Designing a minibinder for an actinomycete acetyltransferase

The target is [ribosomal protein bS18]-alanine N-acetyltransferase from Actinomycetes, or possibly one domain of it. Its binding site lies mostly on beta strands and combines a cluster of glutamates, a small hydrophobic patch and an arginine-rich stretch whose backbone is open to hydrogen bonding.

Target sequence: MTAHSEPLTVGGLTRADAQRCAELEAQLFDGDDPWPAAAFHRELASAHNHYVGARVGETLVGYAGISRLGRTPPYEYEVHTIGVDPAYQGRGIGRRLLDELLTFADGGAVYLEVRTDNEAAIGLYASVGFERIGLRRRYYRVSGADAYTMRREPT

Starting binder, 68 residues: MITISVHPEQVVIRDDRGGEMTVPLEVTVEDVTVEESQRPGYIRVRLGELSLRVPARPGEPVRIRAVS

A model of the two together, with the target as the first chain:
Amino acid sequence: MTAHSEPLTVGGLTRADAQRCAELEAQLFDGDDPWPAAAFHRELASAHNHYVGARVGETLVGYAGISRLGRTPPYEYEVHTIGVDPAYQGRGIGRRLLDELLTFADGGAVYLEVRTDNEAAIGLYASVGFERIGLRRRYYRVSGADAYTMRREPT
Amino acid sequence: MITISVHPEQVVIRDDRGGEMTVPLEVTVEDVTVEESQRPGYIRVRLGELSLRVPARPGEPVRIRAVS
Repeated sequence: MTAHSEPLTVGGLTRADAQRCAELEAQLFDGDDPWPAAAFHRELASAHNHYVGARVGETLVGYAGISRLGRTPPYEYEVHTIGVDPAYQGRGIGRRLLDELLTFADGGAVYLEVRTDNEAAIGLYASVGFERIGLRRRYYRVSGADAYTMRREPT
Repeated sequence: MITISVHPEQVVIRDDRGGEMTVPLEVTVEDVTVEESQRPGYIRVRLGELSLRVPARPGEPVRIRAVS
């Protein structure tokens, strides 16, 4: 028996993707300040940012973005968002997206925030070298959730 | 008002809106600097090699104090 599956591809995010990203944000980050489409438009317009999307066939099922900090080397980076459609989680898509961001960072230090109760995301980040460096109490104002700040050392 | 309290084994960053960040340290930080962020609505606080974004209002005063 042969099962059909459409290939996963990872590539640049475009302005046409912003509305779909906002819909996924609303699903994934309810109570945690989900981004509207306008936020994705602003992020995509900046030359210091790098945004990628994961697709199964024509459907966008994940997205991620990273920002380069500073005007001169050595650069540091911060992850701004990373999300995977709940129906497509558990398939390594988050890791594929994260690898693209780390390639863009080119060995520079990388920072992110993650809910303290998001064990899956924390595990993913730890697996590629992020360590918890701080605790932010009530970082998410609507939900009241805490976040860790995590950092990947420069390489 | 953002207050950065430097303790021997940690730094605590607090605002007057209920926000608080705690950064444990293995060694005492010798210098703390505050920079504007290229991201609106934030400042950056540098603690040695660490660079932390902190939510801040435009022109919000920052106080740095040592706690012994």

All binding outcomes here are computed from predicted structures, and nothing is measured. Each design applies substitutions to the baseline, meaning the best binder so far, and is compared with it. Substitutions carry forward only when a design becomes the new baseline.

1. What does Met21Glu/Glu49Asp do to the starting binder? Prediction: A large loss. In the baseline, Met21 sits on a binder strand against target Arg136 and Thr149, while binder loop residue Glu49 forms a salt bridge with target Arg151 and a backbone hydrogen bond to target Tyr111. The variant has no reliable binding pose. Either charging a packing residue or shortening the acid could be responsible.

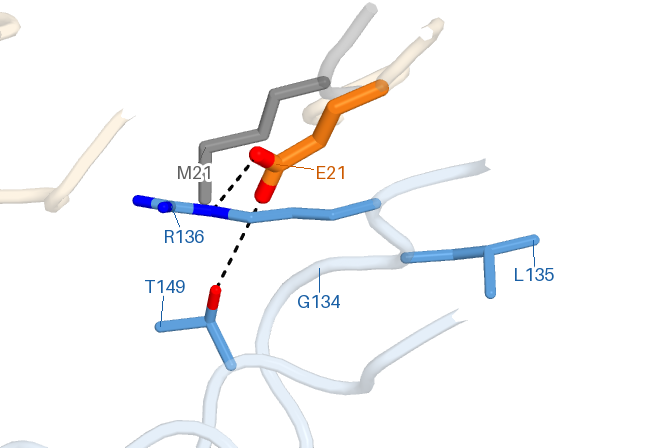
Met21Glu beside target Arg136 and Thr149, with the old side chain in gray, the new one in orange and target residues in blue. In every panel, a dashed line is a polar contact in that particular model; the text counts only contacts that most of the models share.

2. How does Glu49Met fare? Prediction: It is expected to reduce affinity sharply. Methionine has roughly the reach of glutamate but no charge to pair with target Arg151, and the binder can no longer be placed with confidence. This suggests that the salt bridge helps anchor the starting design.

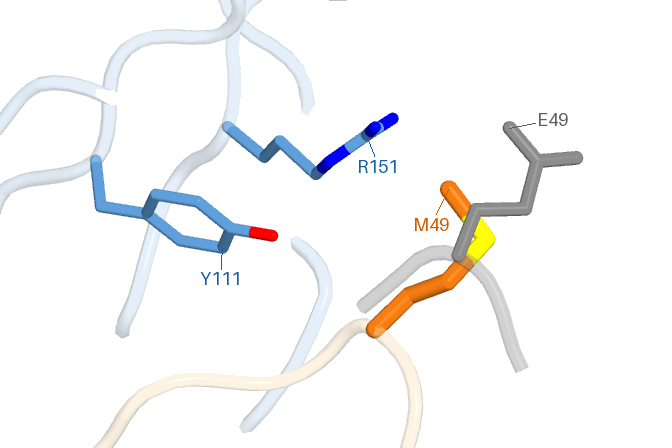
Glu49Met with target Tyr111 and Arg151.

3. What follows from Pro24Val/Arg44Leu? Prediction: The pair underperforms badly in silico. Both positions lie on binder strands, where Pro24 only grazes target Ile133 and Gly134, and Arg44 forms a salt bridge with target Glu78. No convincing complex emerges. Losing that charge pair is a plausible cause, though removing proline's backbone constraint may also matter.

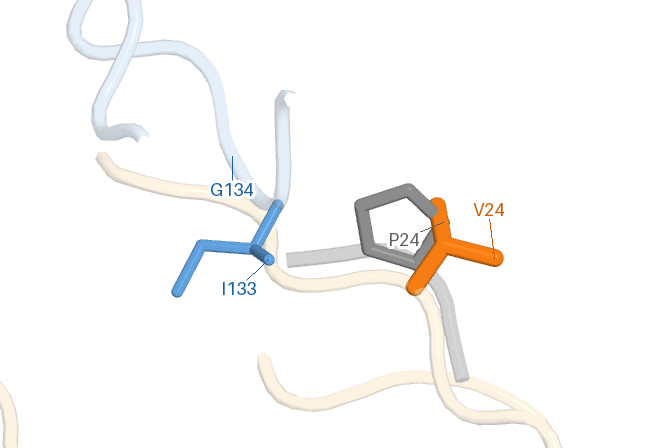
Pro24Val near target Ile133 and Gly134.

4. What is the effect of Glu20Asn? Prediction: It is predicted to be strongly deleterious. Binder strand residue Glu20 engages target Arg137 through backbone hydrogen bonding, packing and a salt bridge. Asparagine could in principle keep the backbone bond, but it is shorter and neutral, which may be why the pose becomes uncertain.

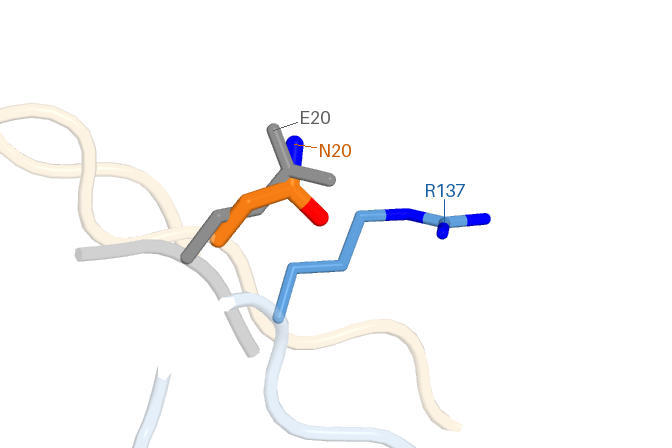
Glu20Asn next to target Arg137.

5. How does Asp15Asn compare with the baseline? Prediction: It outperforms in silico and becomes the new baseline. Asp15, on a binder strand, only brushes target Arg141, and Asn15 makes no lasting target contact. Elsewhere, binder Glu49 loses its backbone hydrogen bond to target Tyr111. These contacts do not explain the gain.

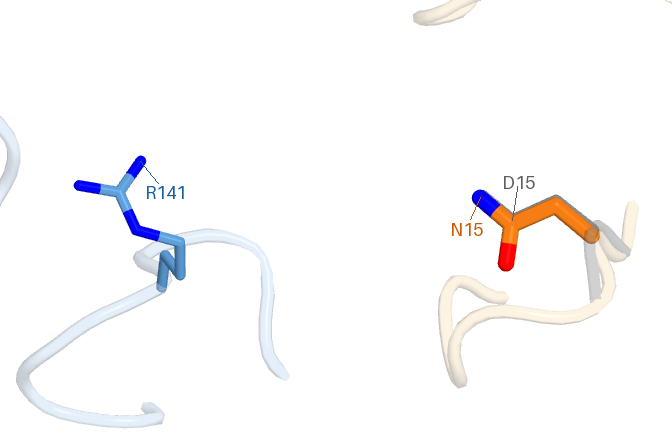
Asp15Asn and target Arg141.

6. With Asn15 in place, what does Arg39Glu do? Prediction: A steep loss. Binder loop residue Arg39 rests against target His80, near the acidic Glu78. With the charge reversed, the binder has no dependable placement, probably because a carboxylate is repelled by this part of the target.

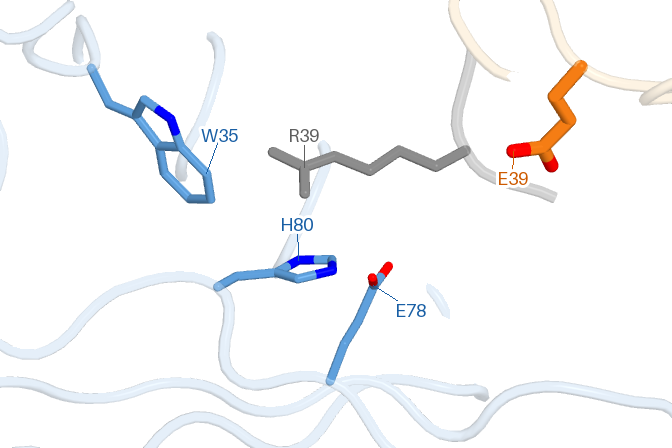
Arg39Glu laid onto the earlier design's pose, with target Trp35, Glu78 and His80.

7. What happens with Pro55Val? Prediction: Affinity is expected to fall greatly. Binder strand residue Pro55 has only a glancing contact with target Arg136, yet the valine variant yields no trustworthy pose. So faint a contact hardly accounts for this. Proline may instead help hold the local backbone in shape.

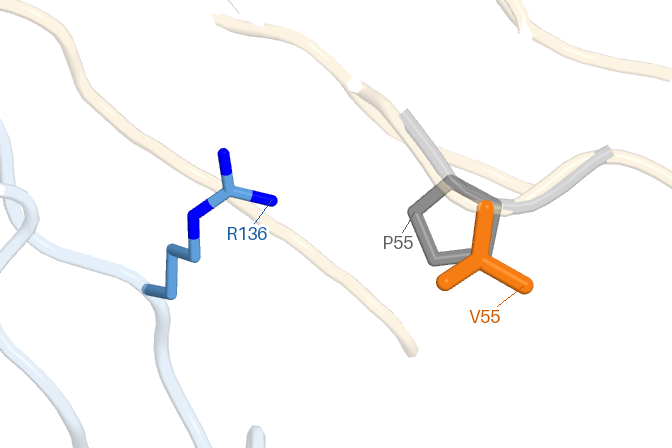
Pro55Val superimposed on the earlier design's pose, near target Arg136.

8. Where does Gly18Gln/Ser51Met land? Prediction: Far below the baseline in silico. Of these binder strand residues, Gly18 has no consistent target contact, while Ser51 lies against target Tyr111 and hydrogen bonds to it through the backbone. The variant's binding mode is unresolved. Methionine might crowd the tyrosine, or glutamine might disfavor a backbone shape open to glycine, but the effects cannot be separated.

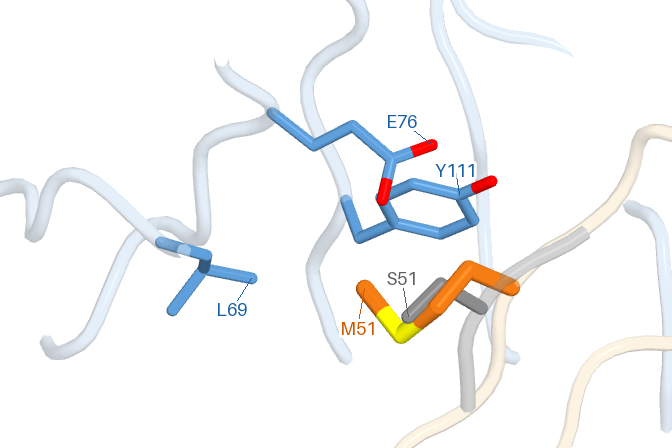
Ser51Met among target Leu69, Glu76 and Tyr111.

9. What comes of Gln38Tyr/Leu50Glu? Prediction: The combination is predicted to be highly deleterious. Binder loop residue Gln38 hydrogen bonds to the backbone of target Arg68 and Gly70 and leans on Leu69. Binder strand residue Leu50 nestles against target Ile133 and Arg151. No credible pose remains, perhaps because tyrosine cannot reproduce the amide's bonds, or because glutamate is a poor neighbor for isoleucine.

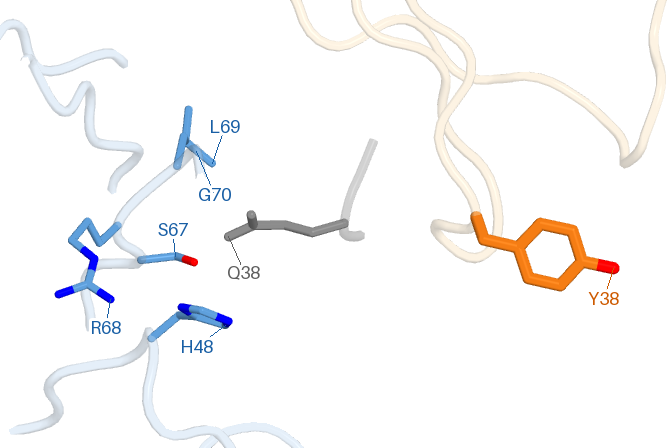
Gln38Tyr laid onto the earlier design's pose, beside target Arg68, Leu69 and Gly70.

10. How does the binder respond to Leu52Lys? Prediction: With a large predicted loss. From its binder strand, Leu52 lightly contacts target Tyr111, Ile133, Arg136 and Thr149. Lysine would bring a positive charge into a partly hydrophobic patch beside an arginine, a likely reason that no well-defined complex appears.

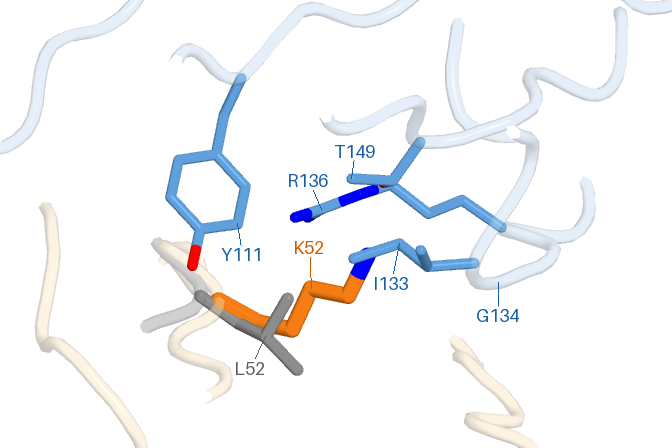
Leu52Lys overlaid on the earlier design's pose, with target Tyr111, Ile133, Arg136 and Thr149.

11. What about Gln38Ser? Prediction: It is expected to reduce affinity severely. Serine is polar, but probably too short to reach from the binder loop to the backbone of target Arg68 and Gly70 as glutamine does, and the binder's position becomes uncertain. Both this result and design 9 fit a need for glutamine's particular length and amide group.

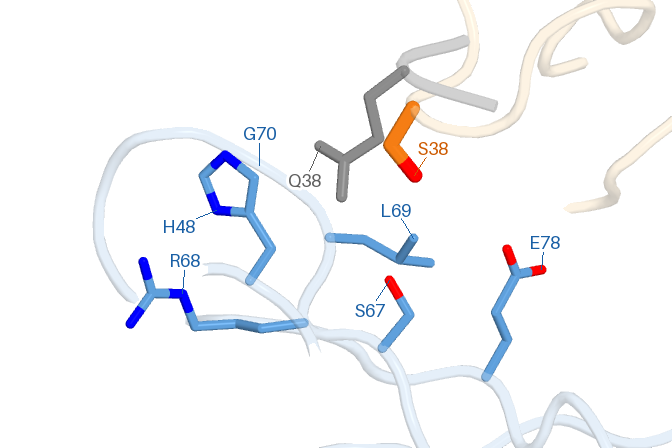
Gln38Ser placed on the earlier design's pose, near target Arg68, Leu69 and Gly70.

12. How does Glu20Arg perform? Prediction: It underperforms by a wide margin in silico. Binder Glu20 pairs with target Arg137 through both backbone and charge, whereas arginine would set like charges together. As with asparagine here, there is no reliable pose, which points to a preference for an acid.

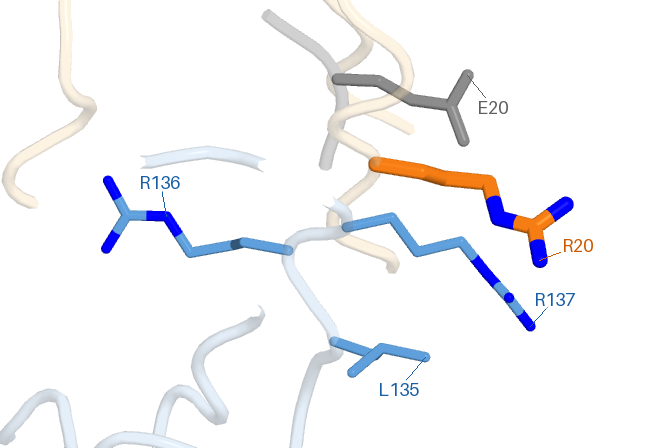
Glu20Arg with target Leu135, Arg136 and Arg137.

13. What does Leu50Phe/Leu52Ile bring? Prediction: A heavy loss. In the baseline, binder Leu50 lies against target Ile133 and Arg151, and binder Leu52 skims the adjacent patch. Both replacements are hydrophobic, yet the binder cannot be confidently positioned. Shape therefore seems to matter along this strand, although neither substitution can be singled out.

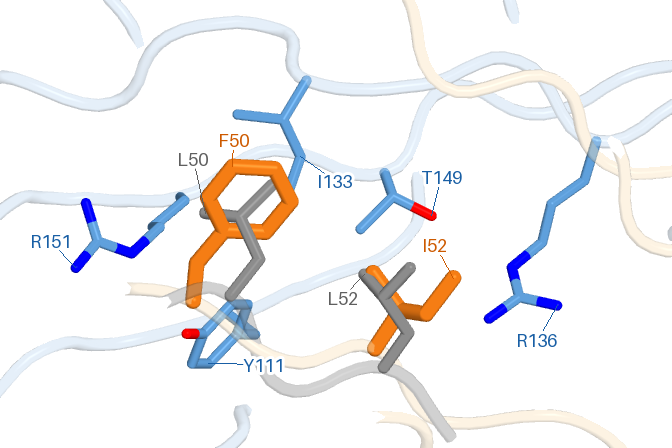
Leu50Phe/Leu52Ile with target Tyr111, Ile133, Thr149 and Arg151.

14. What is the result of Thr22Tyr? Prediction: It is predicted to be about neutral, and the baseline keeps Thr22. Either residue on this binder strand makes a backbone-to-backbone hydrogen bond with target Leu135. Tyrosine adds packing against target Arg137 without evident benefit, so the backbone appears to do the work here.

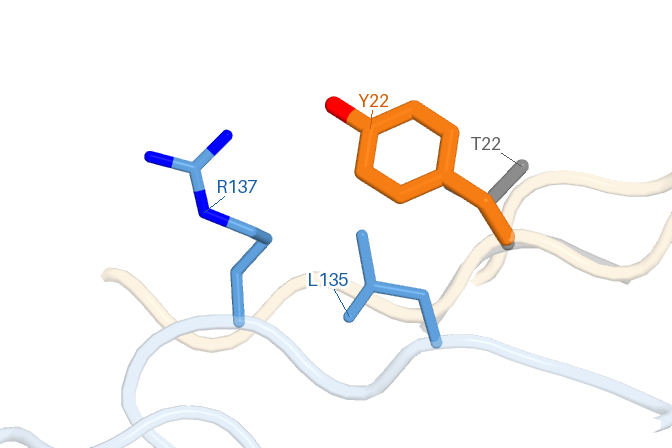
Thr22Tyr beside target Leu135 and Arg137.

15. How does Met21Leu/Leu52Phe turn out? Prediction: It is expected to enhance affinity and becomes the new baseline, retaining Asn15. Binder Leu21 keeps methionine's contact with target Arg136 but trades target Thr149 for Gly134. Binder Phe52 settles against target Ile133 and Thr149, which leucine only skimmed. Elsewhere, binder Arg44 gains packing with target Leu69, and binder Ser51 a hydrogen bond to target Glu76. The pair may fill the patch more fully, but neither substitution is tested alone.

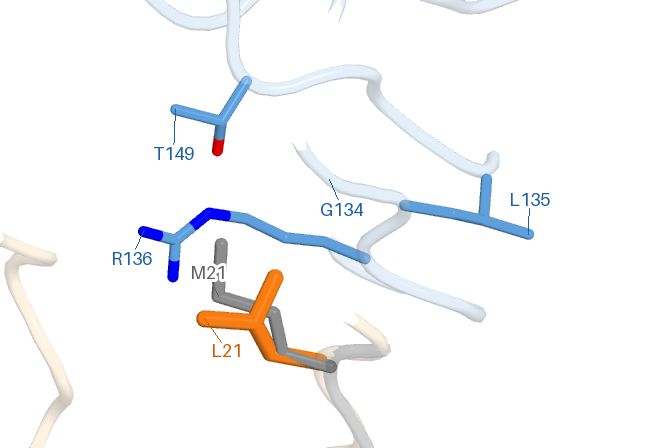
Met21Leu with target Gly134, Leu135, Arg136 and Thr149.

16. On this baseline, what does Leu21Glu do? Prediction: It is predicted to be strongly deleterious. Where binder Leu21 lies against target Gly134 and Arg136, glutamate contacts target Leu135 and Arg136, forming a salt bridge with the latter and a hydrogen bond to target Thr149. However, binder Arg39 loses its salt bridge to target Glu78 and its packing with His80, and binder Arg53 loses its hydrogen bond to target Tyr139. The new bonds may not repay those losses and the cost of stripping water from a charge.

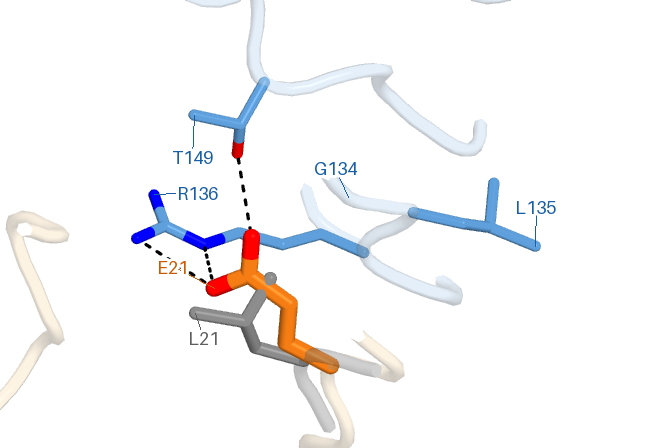
Leu21Glu with target Gly134, Leu135, Arg136 and Thr149.

17. What follows from Arg53Ala? Prediction: Essentially no change, so Arg53 stays. This binder strand residue forms salt bridges with target Glu78 and Glu113 and a hydrogen bond to target Tyr139. Alanine gives these up and retains only the backbone hydrogen bond to target Arg136. The contacts do not explain this tolerance, but the side chain apparently contributes less than its bonds suggest.

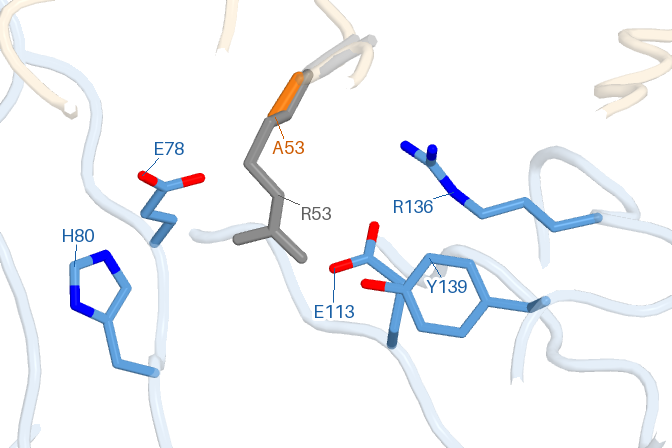
Arg53Ala among target Glu78, Glu113, Arg136 and Tyr139.

18. How does Val23Leu/Leu50Phe fare? Prediction: It underperforms in silico, though less drastically than design 13. Binder strand position 23 still just grazes target Ile133 and Gly134, and binder Phe50 meets target Ile133 and Arg151 as leucine does. Farther away, binder Arg39 loses its salt bridge to target Glu78. Extra bulk at either position may shift the binder slightly.

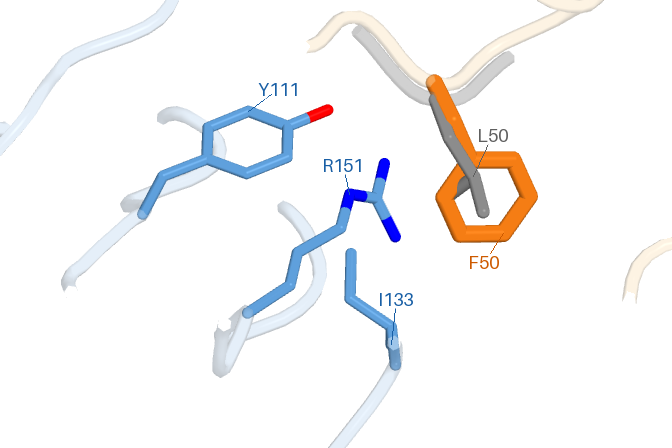
Leu50Phe near target Tyr111, Ile133 and Arg151.

The best binder overall is design 15, which carries Asp15Asn/Met21Leu/Leu52Phe. It far outperforms the starting binder in silico, and its interface is predicted with confidence.

Final sequence: MITISVHPEQVVIRNDRGGELTVPLEVTVEDVTVEESQRPGYIRVRLGELSFRVPARPGEPVRIRAVS

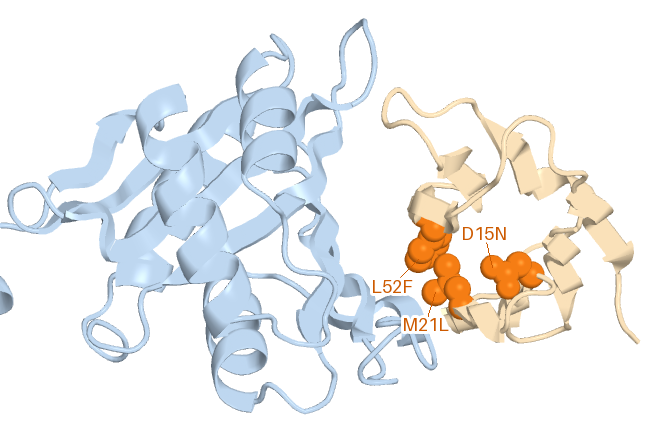
The whole final complex, with the target in pale blue, the binder in pale orange and side chains that differ from the start as orange spheres.

So what does this target want? The predictions favor a binder strand whose backbone, at positions 20 and 22, pairs with target Arg137 and Leu135. Position 20 does best as glutamate, while 22 accepts threonine or tyrosine. Alongside, they favor well-fitted hydrophobic side chains: binder Leu21 against target Gly134 and Arg136, with binder Leu50 and Phe52 around target Ile133.

Facing target Glu76 and Glu78, the favored design presents arginines at binder positions 39, 44 and 46, though only Arg39 is tested alone. Binder Gln38 supplies an amide that reaches the target backbone, and the small Ser51 bonds to target Glu76 and Tyr111. The predictions also favor keeping the binder's Asn15, Glu49 and Pro55, although none is a prominent contact in the final complex, whereas its well-connected Arg53 side chain appears dispensable.

The substitutions predicted to be worth avoiding put an acid at binder position 21 or 39, put lysine at 52, remove the acid at 20 or 49, shorten Gln38 or replace Pro55 with valine. Extra bulk at 50 or 51 is also suspect, though that evidence comes only from paired substitutions.